Student: The target is a DUF1840 domain-containing protein from unclassified Betaproteobacteria, possibly just one domain of it. The site spans several strands and their neighbouring loops.

Target sequence: MLVKFESPSSGPFITTQSVAEQLVKAMGKSDSLEGIIVSKEVKKTIQKLELKVRLEKNELEYSEKSKVKFSQRAFPLIKMLKRAELKNEFIFWREI

Starting nanobody: QVQLQESGGGLVQAGGSLRLSCAASGSINSIFSVDWDRQAPGKQRELVATINYGGFTYYADSVKGRFTISRDNAKNTVYLQMNSLKPEDTAVYYCNAVVFSKKGTFQRYWGQGTQVTVSS

A model of the two together, with the target as the first chain:
Amino acid sequence: MLVKFESPSSGPFITTQSVAEQLVKAMGKSDSLEGIIVSKEVKKTIQKLELKVRLEKNELEYSEKSKVKFSQRAFPLIKMLKRAELKNEFIFWREI
Amino acid sequence: QVQLQESGGGLVQAGGSLRLSCAASGSINSIFSVDWDRQAPGKQRELVATINYGGFTYYADSVKGRFTISRDNAKNTVYLQMNSLKPEDTAVYYCNAVVFSKKGTFQRYWGQGTQVTVSS
């Protein structure tokens, strides 16, 4: 199954259920595949995602294992959130 | 309360066209996005098209180039123009919308669906 993230200020970002669950958990939300980040939460949500990206970067510098990078999976969502922050707008997601 | 009502479904021959409408009514402050989903018998519901209030659109690969989503803000209505219809487009089509109501609630609402049947 797929999950769609969307905001009035961006085109939609669509990803797999497993990636979406990882992203939603990193945003500090429940494991529900439908939800919202209201405009007042957007800045804090960006900070949460960017912290996880930074922690991943440090781990990979000391690891030889090849892994699907959280930063690559999160980049479209962080970009969407930053646009929403500028426009004082919302992010929604649902399973599609 | 907010209600969505689909219309425009029916029986059409392959290669034909239909236009679906999704009319929103009730205590609406703003509509942030409208999706068209479809569900064929025995299959999972799938996203067909989306439009948001910023004008961004999305289409599933299976309908890209044949279907066009559009909106009429004066009527609080979203349309799905379906051209070059194929038997595999046969499904119940549902609209759904993310709405901010006049009562200050923010949630997704669903219509009851309209049947589209494409005969060969």

How do the two meet?

Tutor: All structures and binding effects here come from computation, not measurement. The binder's CDR1 reaches the target's charged K4, E6 and R94. CDR2 follows the target's S7 to P12 loop as far as strand residue I14, and CDR3 covers its hydrophobic I36, F90 and F92. Each trial is compared with the best design so far, the reference, which is initially this nanobody.

Student: What does D35Q do in CDR1?

Tutor: It ranks far worse. The binder's D35 forms salt bridges with the target's K4 and R94, despite lying near the like-charged E6. With glutamine, the binder cannot be placed reliably, which suggests that the attraction to the positive side chains outweighs any repulsion from E6.

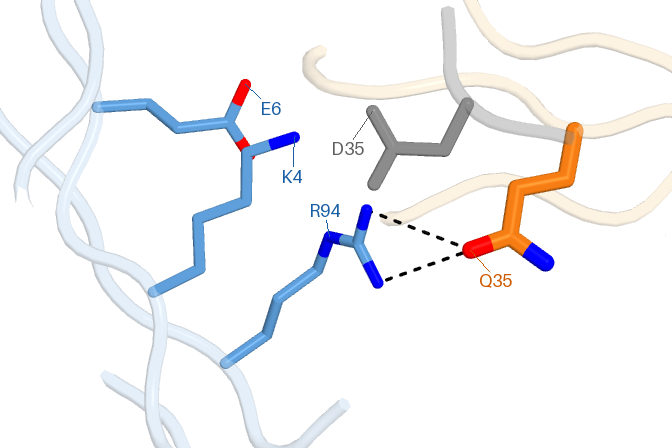
D35Q is shown beside K4, E6 and R94, with the old side chain gray, the new one orange and target residues blue. Here and below, any dashes link polar atoms that lie close in one sampled model; the text counts only contacts that most of the models share.

Student: And S33H/D35E/Y53M/F106W?

Tutor: That is predicted to bind far worse, and its pose is uncertain. In the reference, S33 hydrogen-bonds to target E6, Y53 grazes P8, and F106 rests against I36, F90 and F92. D35E keeps the charge but lengthens the side chain, while histidine and tryptophan add bulk. Crowding is plausible, though no single mutation can be blamed.

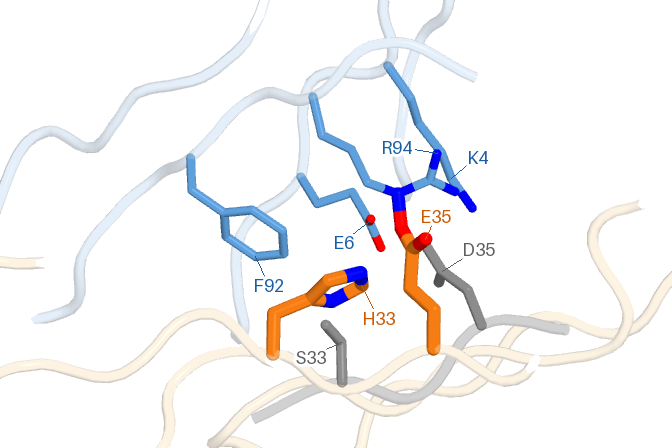
D35E and S33H appear with target K4, E6, F92 and R94.

Student: How does F56V/Y58W fare in CDR2?

Tutor: It ranks worse. The binder's F56 lies along the target's S9, S10 and G11, whereas valine only brushes G11. Tryptophan at 58 keeps tyrosine's contacts with target P12 and I14. Lost loop coverage is the visible cost, although the mutations are not separated.

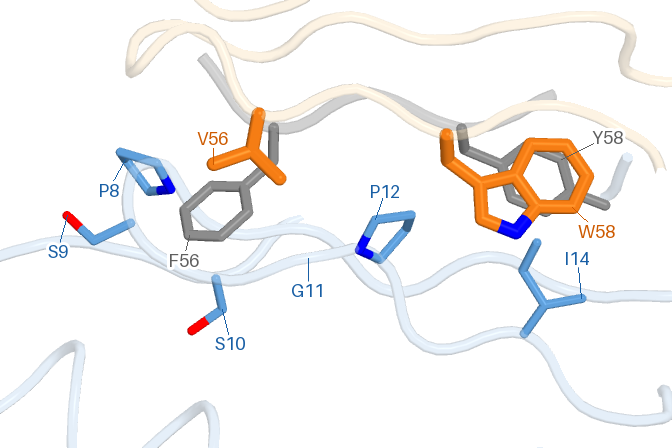
F56V/Y58W is drawn against target P8, S9, S10, G11, P12 and I14.

Student: What about Y53F/F56Y/Y58T/F106M?

Tutor: The set is expected to hurt greatly, and gives no dependable pose. Positions 53 and 56 stay aromatic, but the binder loses the ring at 58 against target P12 and I14, and the ring at 106 against I36, F90 and F92. Either loss could matter; this trial cannot tell.

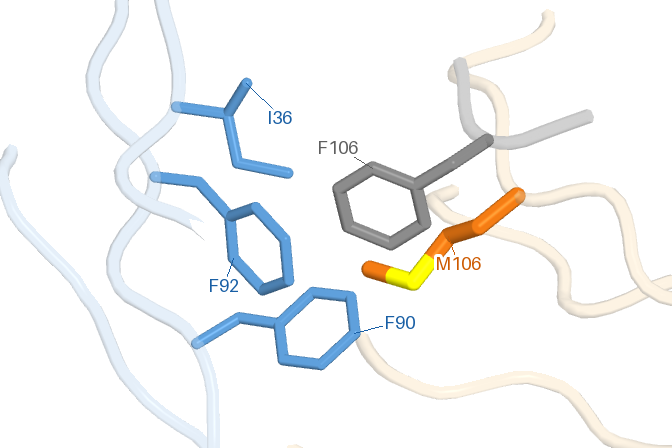
F106M is laid onto the reference pose beside target I36, F90 and F92.

Student: What happens with Y58S alone?

Tutor: Predicted binding is far worse, with no clear placement. Serine retains a hydroxyl but lacks the ring that covers target P12 and I14. Because this is a lone mutation, it is reasonable to infer that the binder needs tyrosine's reach and nonpolar surface here.

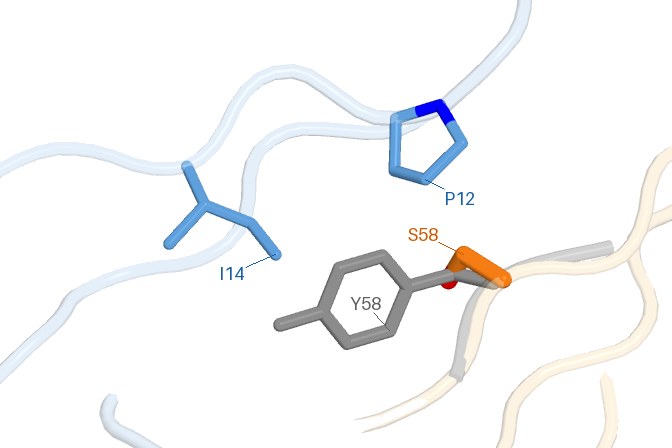
Y58S is overlaid on the reference pose near target P12 and I14.

Student: How about N52L/G54R/F56W/Y58I?

Tutor: It ranks far worse. The binder's N52 hydrogen-bonds to the target backbone at S7 and S10, which a leucine side chain cannot do. Arginine replaces a glycine skimming target P8, tryptophan enlarges the ring beside the loop, and position 58 loses its ring. Any of these might contribute, but the pose is too uncertain to say.

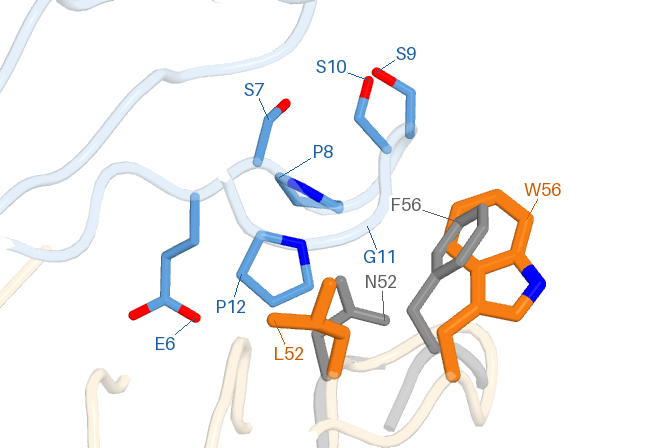
N52L and F56W are laid onto the reference pose with target E6 through P12.

Student: What does D35Y give?

Tutor: A design predicted to bind far worse, without a trustworthy pose. Tyrosine cannot replace the salt bridges to target K4 and R94. Glutamine and tyrosine differ greatly in shape, so their shared lack of negative charge is the simplest explanation.

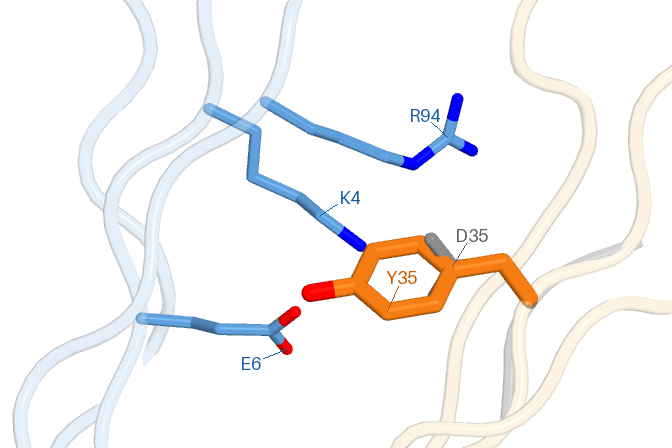
D35Y is superimposed on the reference pose among target K4, E6 and R94.

Student: And F56Y/Y58I?

Tutor: This pair ranks far worse, leaving the placement unresolved. It adds a hydroxyl to the ring beside target S9 to G11 and puts a shorter, branched side chain where Y58 meets P12 and I14. Given Y58S, I suspect the missing ring at 58, though F56Y may contribute.

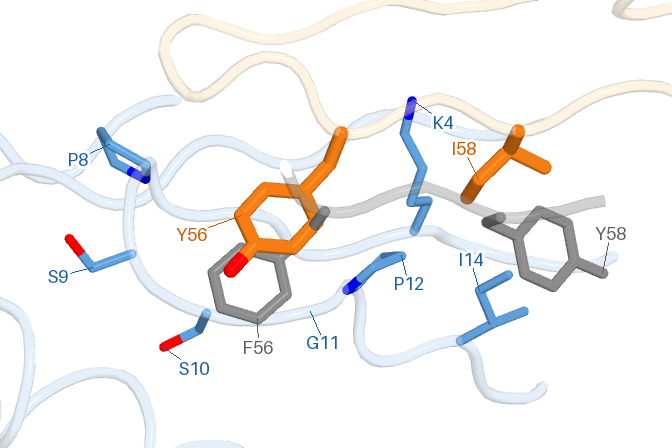
F56Y/Y58I is shown with target K4, P8 through P12, and I14.

Student: Where does Y53W/R108Y land?

Tutor: It is expected to hurt badly. The binder's R108, in CDR3, makes salt bridges to target E6 and E34 while leaning against the like-charged R94. Tyrosine removes that charge, and tryptophan adds bulk near target P8. With no reliable pose, their shares remain unknown.

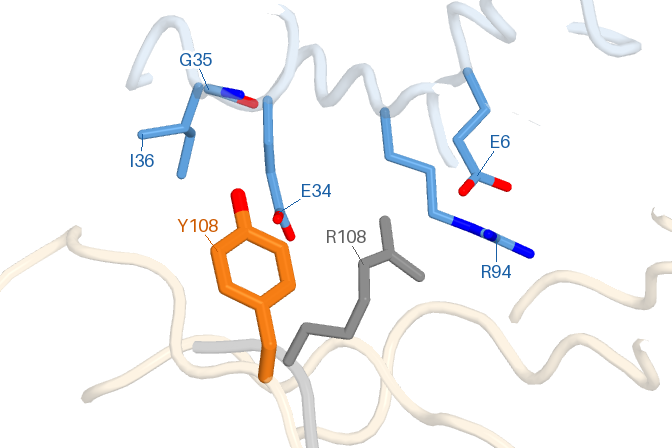
R108Y is laid onto the reference pose beside target E6, E34, G35, I36 and R94.

Student: What about Y53V?

Tutor: It ranks better. Tyrosine at this CDR2 position only grazes target P8, whereas valine settles against it. A compact, nonpolar side chain seems to suit the proline ring. The binder's Y58 loses its contact with target P12, but the balance is favorable, and Y53V is carried into the reference.

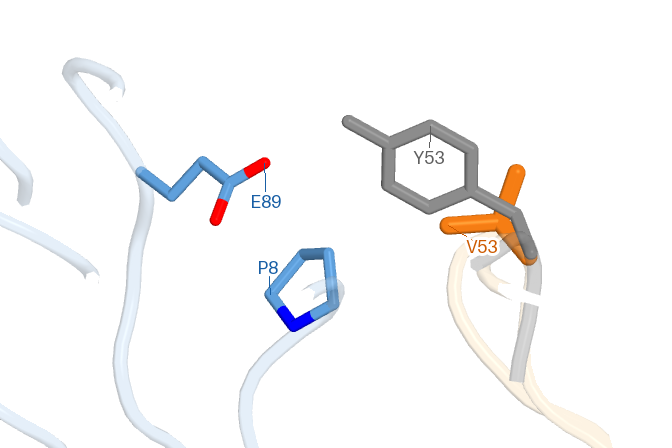
Y53V appears with target P8 and E89.

Student: On that reference, what does F56G/Y58W do?

Tutor: It is predicted to bind far worse, with no settled pose. Glycine removes the side chain covering target S9 to G11, and tryptophan replaces the tyrosine against I14. F56V/Y58W has a milder effect, hinting that position 56 needs some bulk, although the references differ.

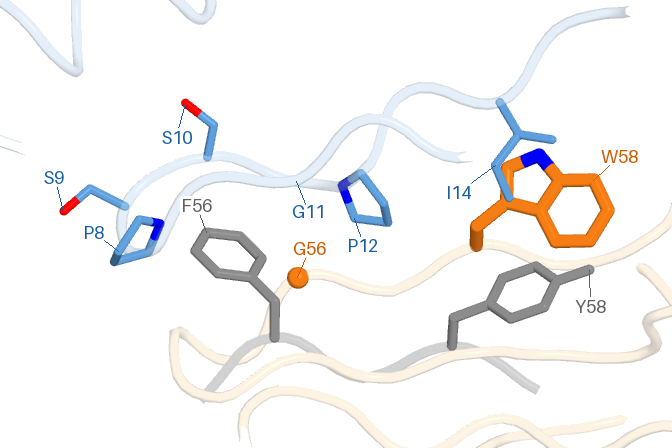
F56G/Y58W is drawn with target P8 through P12 and I14.

Student: And F32V/F56I?

Tutor: That ranks far better and becomes the reference. In CDR1, F32 contacts target P8 and F92, while valine meets F90 and F92. Isoleucine at 56 holds on to target S9 and S10 but gives up G11. Elsewhere, binder S33 gains contact with F92, framework L47 reaches K4, and Y58 regains P12. Binder F106 loses F90, and R108 loses its salt bridge to E6. The smaller side chains may let the surfaces seat better, but neither earns the credit alone.

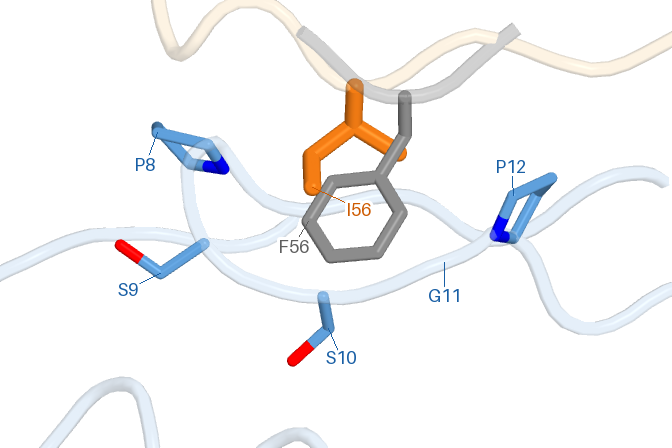
F56I is shown along target P8, S9, S10, G11 and P12.

Student: How does S33T/G54S/F100I/F106M compare?

Tutor: It is expected to help, and all four mutations join the reference. T33 keeps the hydrogen bond to target E6 and now also rests against it, in place of F92. S54 turns glycine's glancing contact into a hydrogen bond with the P8 backbone. In CDR3, I100 keeps target I36 and F90 and trades V38 for F92, while M106 keeps E34, I36 and F92 and trades G35 for R94.

Neighbours adjust too: binder T50 and V98 gain packing with target K4 and R94 respectively, N52 switches a backbone bond from S7 to S10, L47 leaves K4, and framework D37 loses its salt bridge to R94. The gain belongs to the set, but it shows that F106M, also part of a poorly ranked combination, can be accommodated.

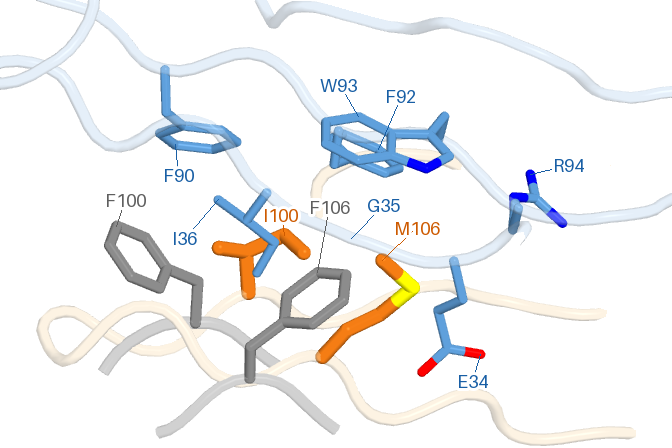
F106M and F100I appear with target E34, G35, I36, F90, F92, W93 and R94.

Student: What is the effect of N52T/Y58L?

Tutor: Predicted binding is far worse, and the placement is doubtful. The binder's N52 now bonds to the target backbone at P8 and S10, and threonine may be too short to do the same. Leucine is hydrophobic but lacks the flat face that Y58 offers P12 and I14. Either could be responsible.

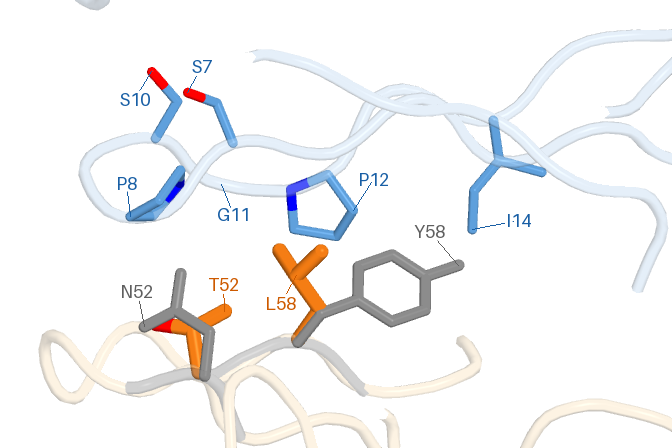
N52T/Y58L is overlaid on the reference pose with target S7, P8, S10, G11, P12 and I14.

Student: And S54P/M106E?

Tutor: It ranks far worse, with no convincing pose. Proline cannot donate serine's hydrogen bond to target P8, and it constrains CDR2. Glutamate brings a charge where M106 lies against target E34, I36, F92 and R94. R94 could attract it, but the hydrophobic neighbours and acidic E34 probably make a poor setting.

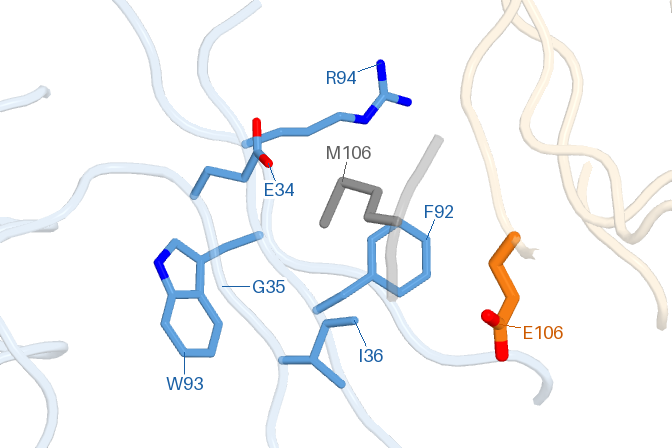
M106E is laid onto the reference pose among target E34, G35, I36, F92, W93 and R94.

Student: What does M106S do by itself?

Tutor: It is expected to hurt greatly. Serine keeps only target I36, losing E34, F92 and R94, and the binder shifts. Its T33 leaves E6 for F92, and D35 loses the salt bridge to K4. New contacts from binder N52 to E6 and V53 to F90 do not make up for this. A sizeable nonpolar side chain at 106 apparently helps hold the wider interface in register.

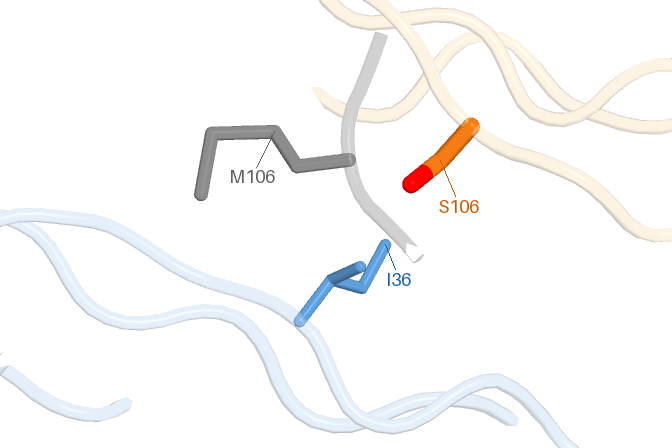
M106S is shown with target I36, the old binder laid onto the new pose.

Student: How about T33N/T50L/I56P/N96F?

Tutor: That ranks far worse and cannot be placed with confidence. Leucine removes the hydroxyl of binder T50, which hydrogen-bonds to target K4. Asparagine changes the geometry facing E6, proline stiffens the chain beside S9 and S10, and phenylalanine adds bulk where CDR3's N96 only brushes R94. These possible costs cannot be separated.

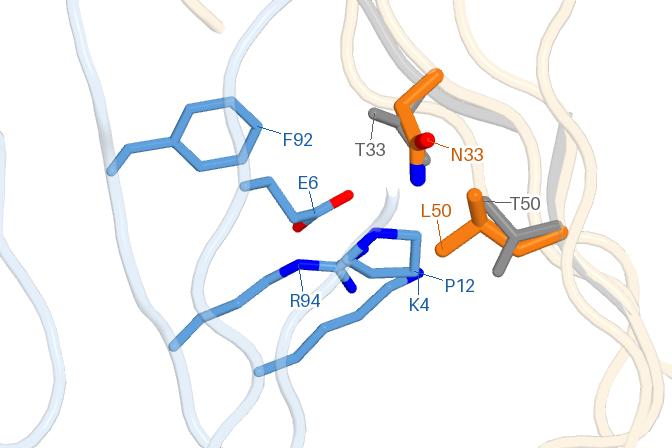
T33N and T50L are superimposed on the reference pose with target K4, E6, P12, F92 and R94.

Student: And T33V/N96Y/G104N/R108S?

Tutor: It is predicted to bind far worse, with an uncertain pose. Valine has threonine's shape but no hydroxyl for target E6. The binder's R108 now lies against target R94 and bonds to the E95 backbone, probably beyond serine's reach. Positions 96 and 104 grow where they only skim the target, at R94 and at I36 and V38 respectively. No one cause is isolated.

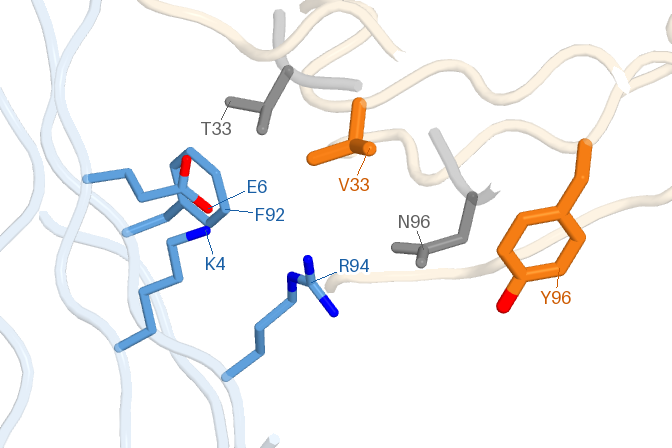
T33V and N96Y are drawn with target K4, E6, F92 and R94.

Student: Which design is best overall?

Tutor: The one carrying F32V/S33T/Y53V/G54S/F56I/F100I/F106M. It ranks far better than the start, and its interface is confidently predicted.

Final sequence: QVQLQESGGGLVQAGGSLRLSCAASGSINSIVTVDWDRQAPGKQRELVATINVSGITYYADSVKGRFTISRDNAKNTVYLQMNSLKPEDTAVYYCNAVVISKKGTMQRYWGQGTQVTVSS

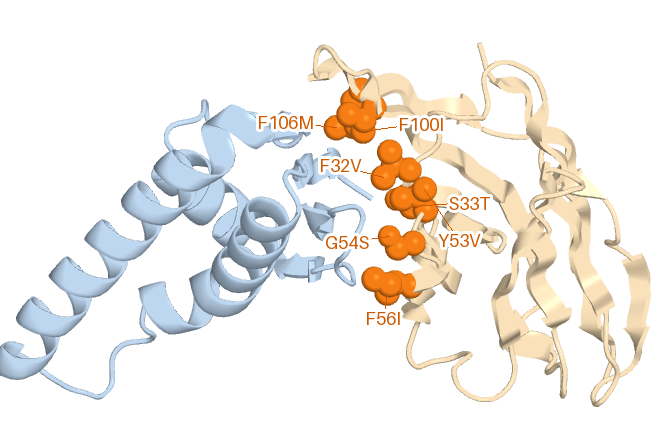
The whole final complex shows the target in pale blue and the binder in pale orange, with side chains that differ from the start as orange spheres.

Student: So what does this target want from a binder?

Tutor: The predictions most clearly favor aspartate at 35 facing target K4 and R94, tyrosine at 58 over P12 and I14, and a substantial hydrophobic side chain at 106 against I36 and F92. They also favor compact valine at 53 beside P8. Single mutations support each of these.

On the weaker evidence of combinations, they favor branched nonpolar residues at 32 and 100 against target F90 and F92, and isoleucine at 56 along the loop. They also favor small hydrogen-bonding side chains: binder T33 for target E6, T50 for K4, and N52 and S54 for the loop backbone. Both sets that replace binder R108 rank far worse, so it seems worth keeping.

They argue against neutralizing 35, removing the ring at 58 or shrinking 106 to serine, and more tentatively against cutting 56 down to valine or glycine, or putting an acid at 106.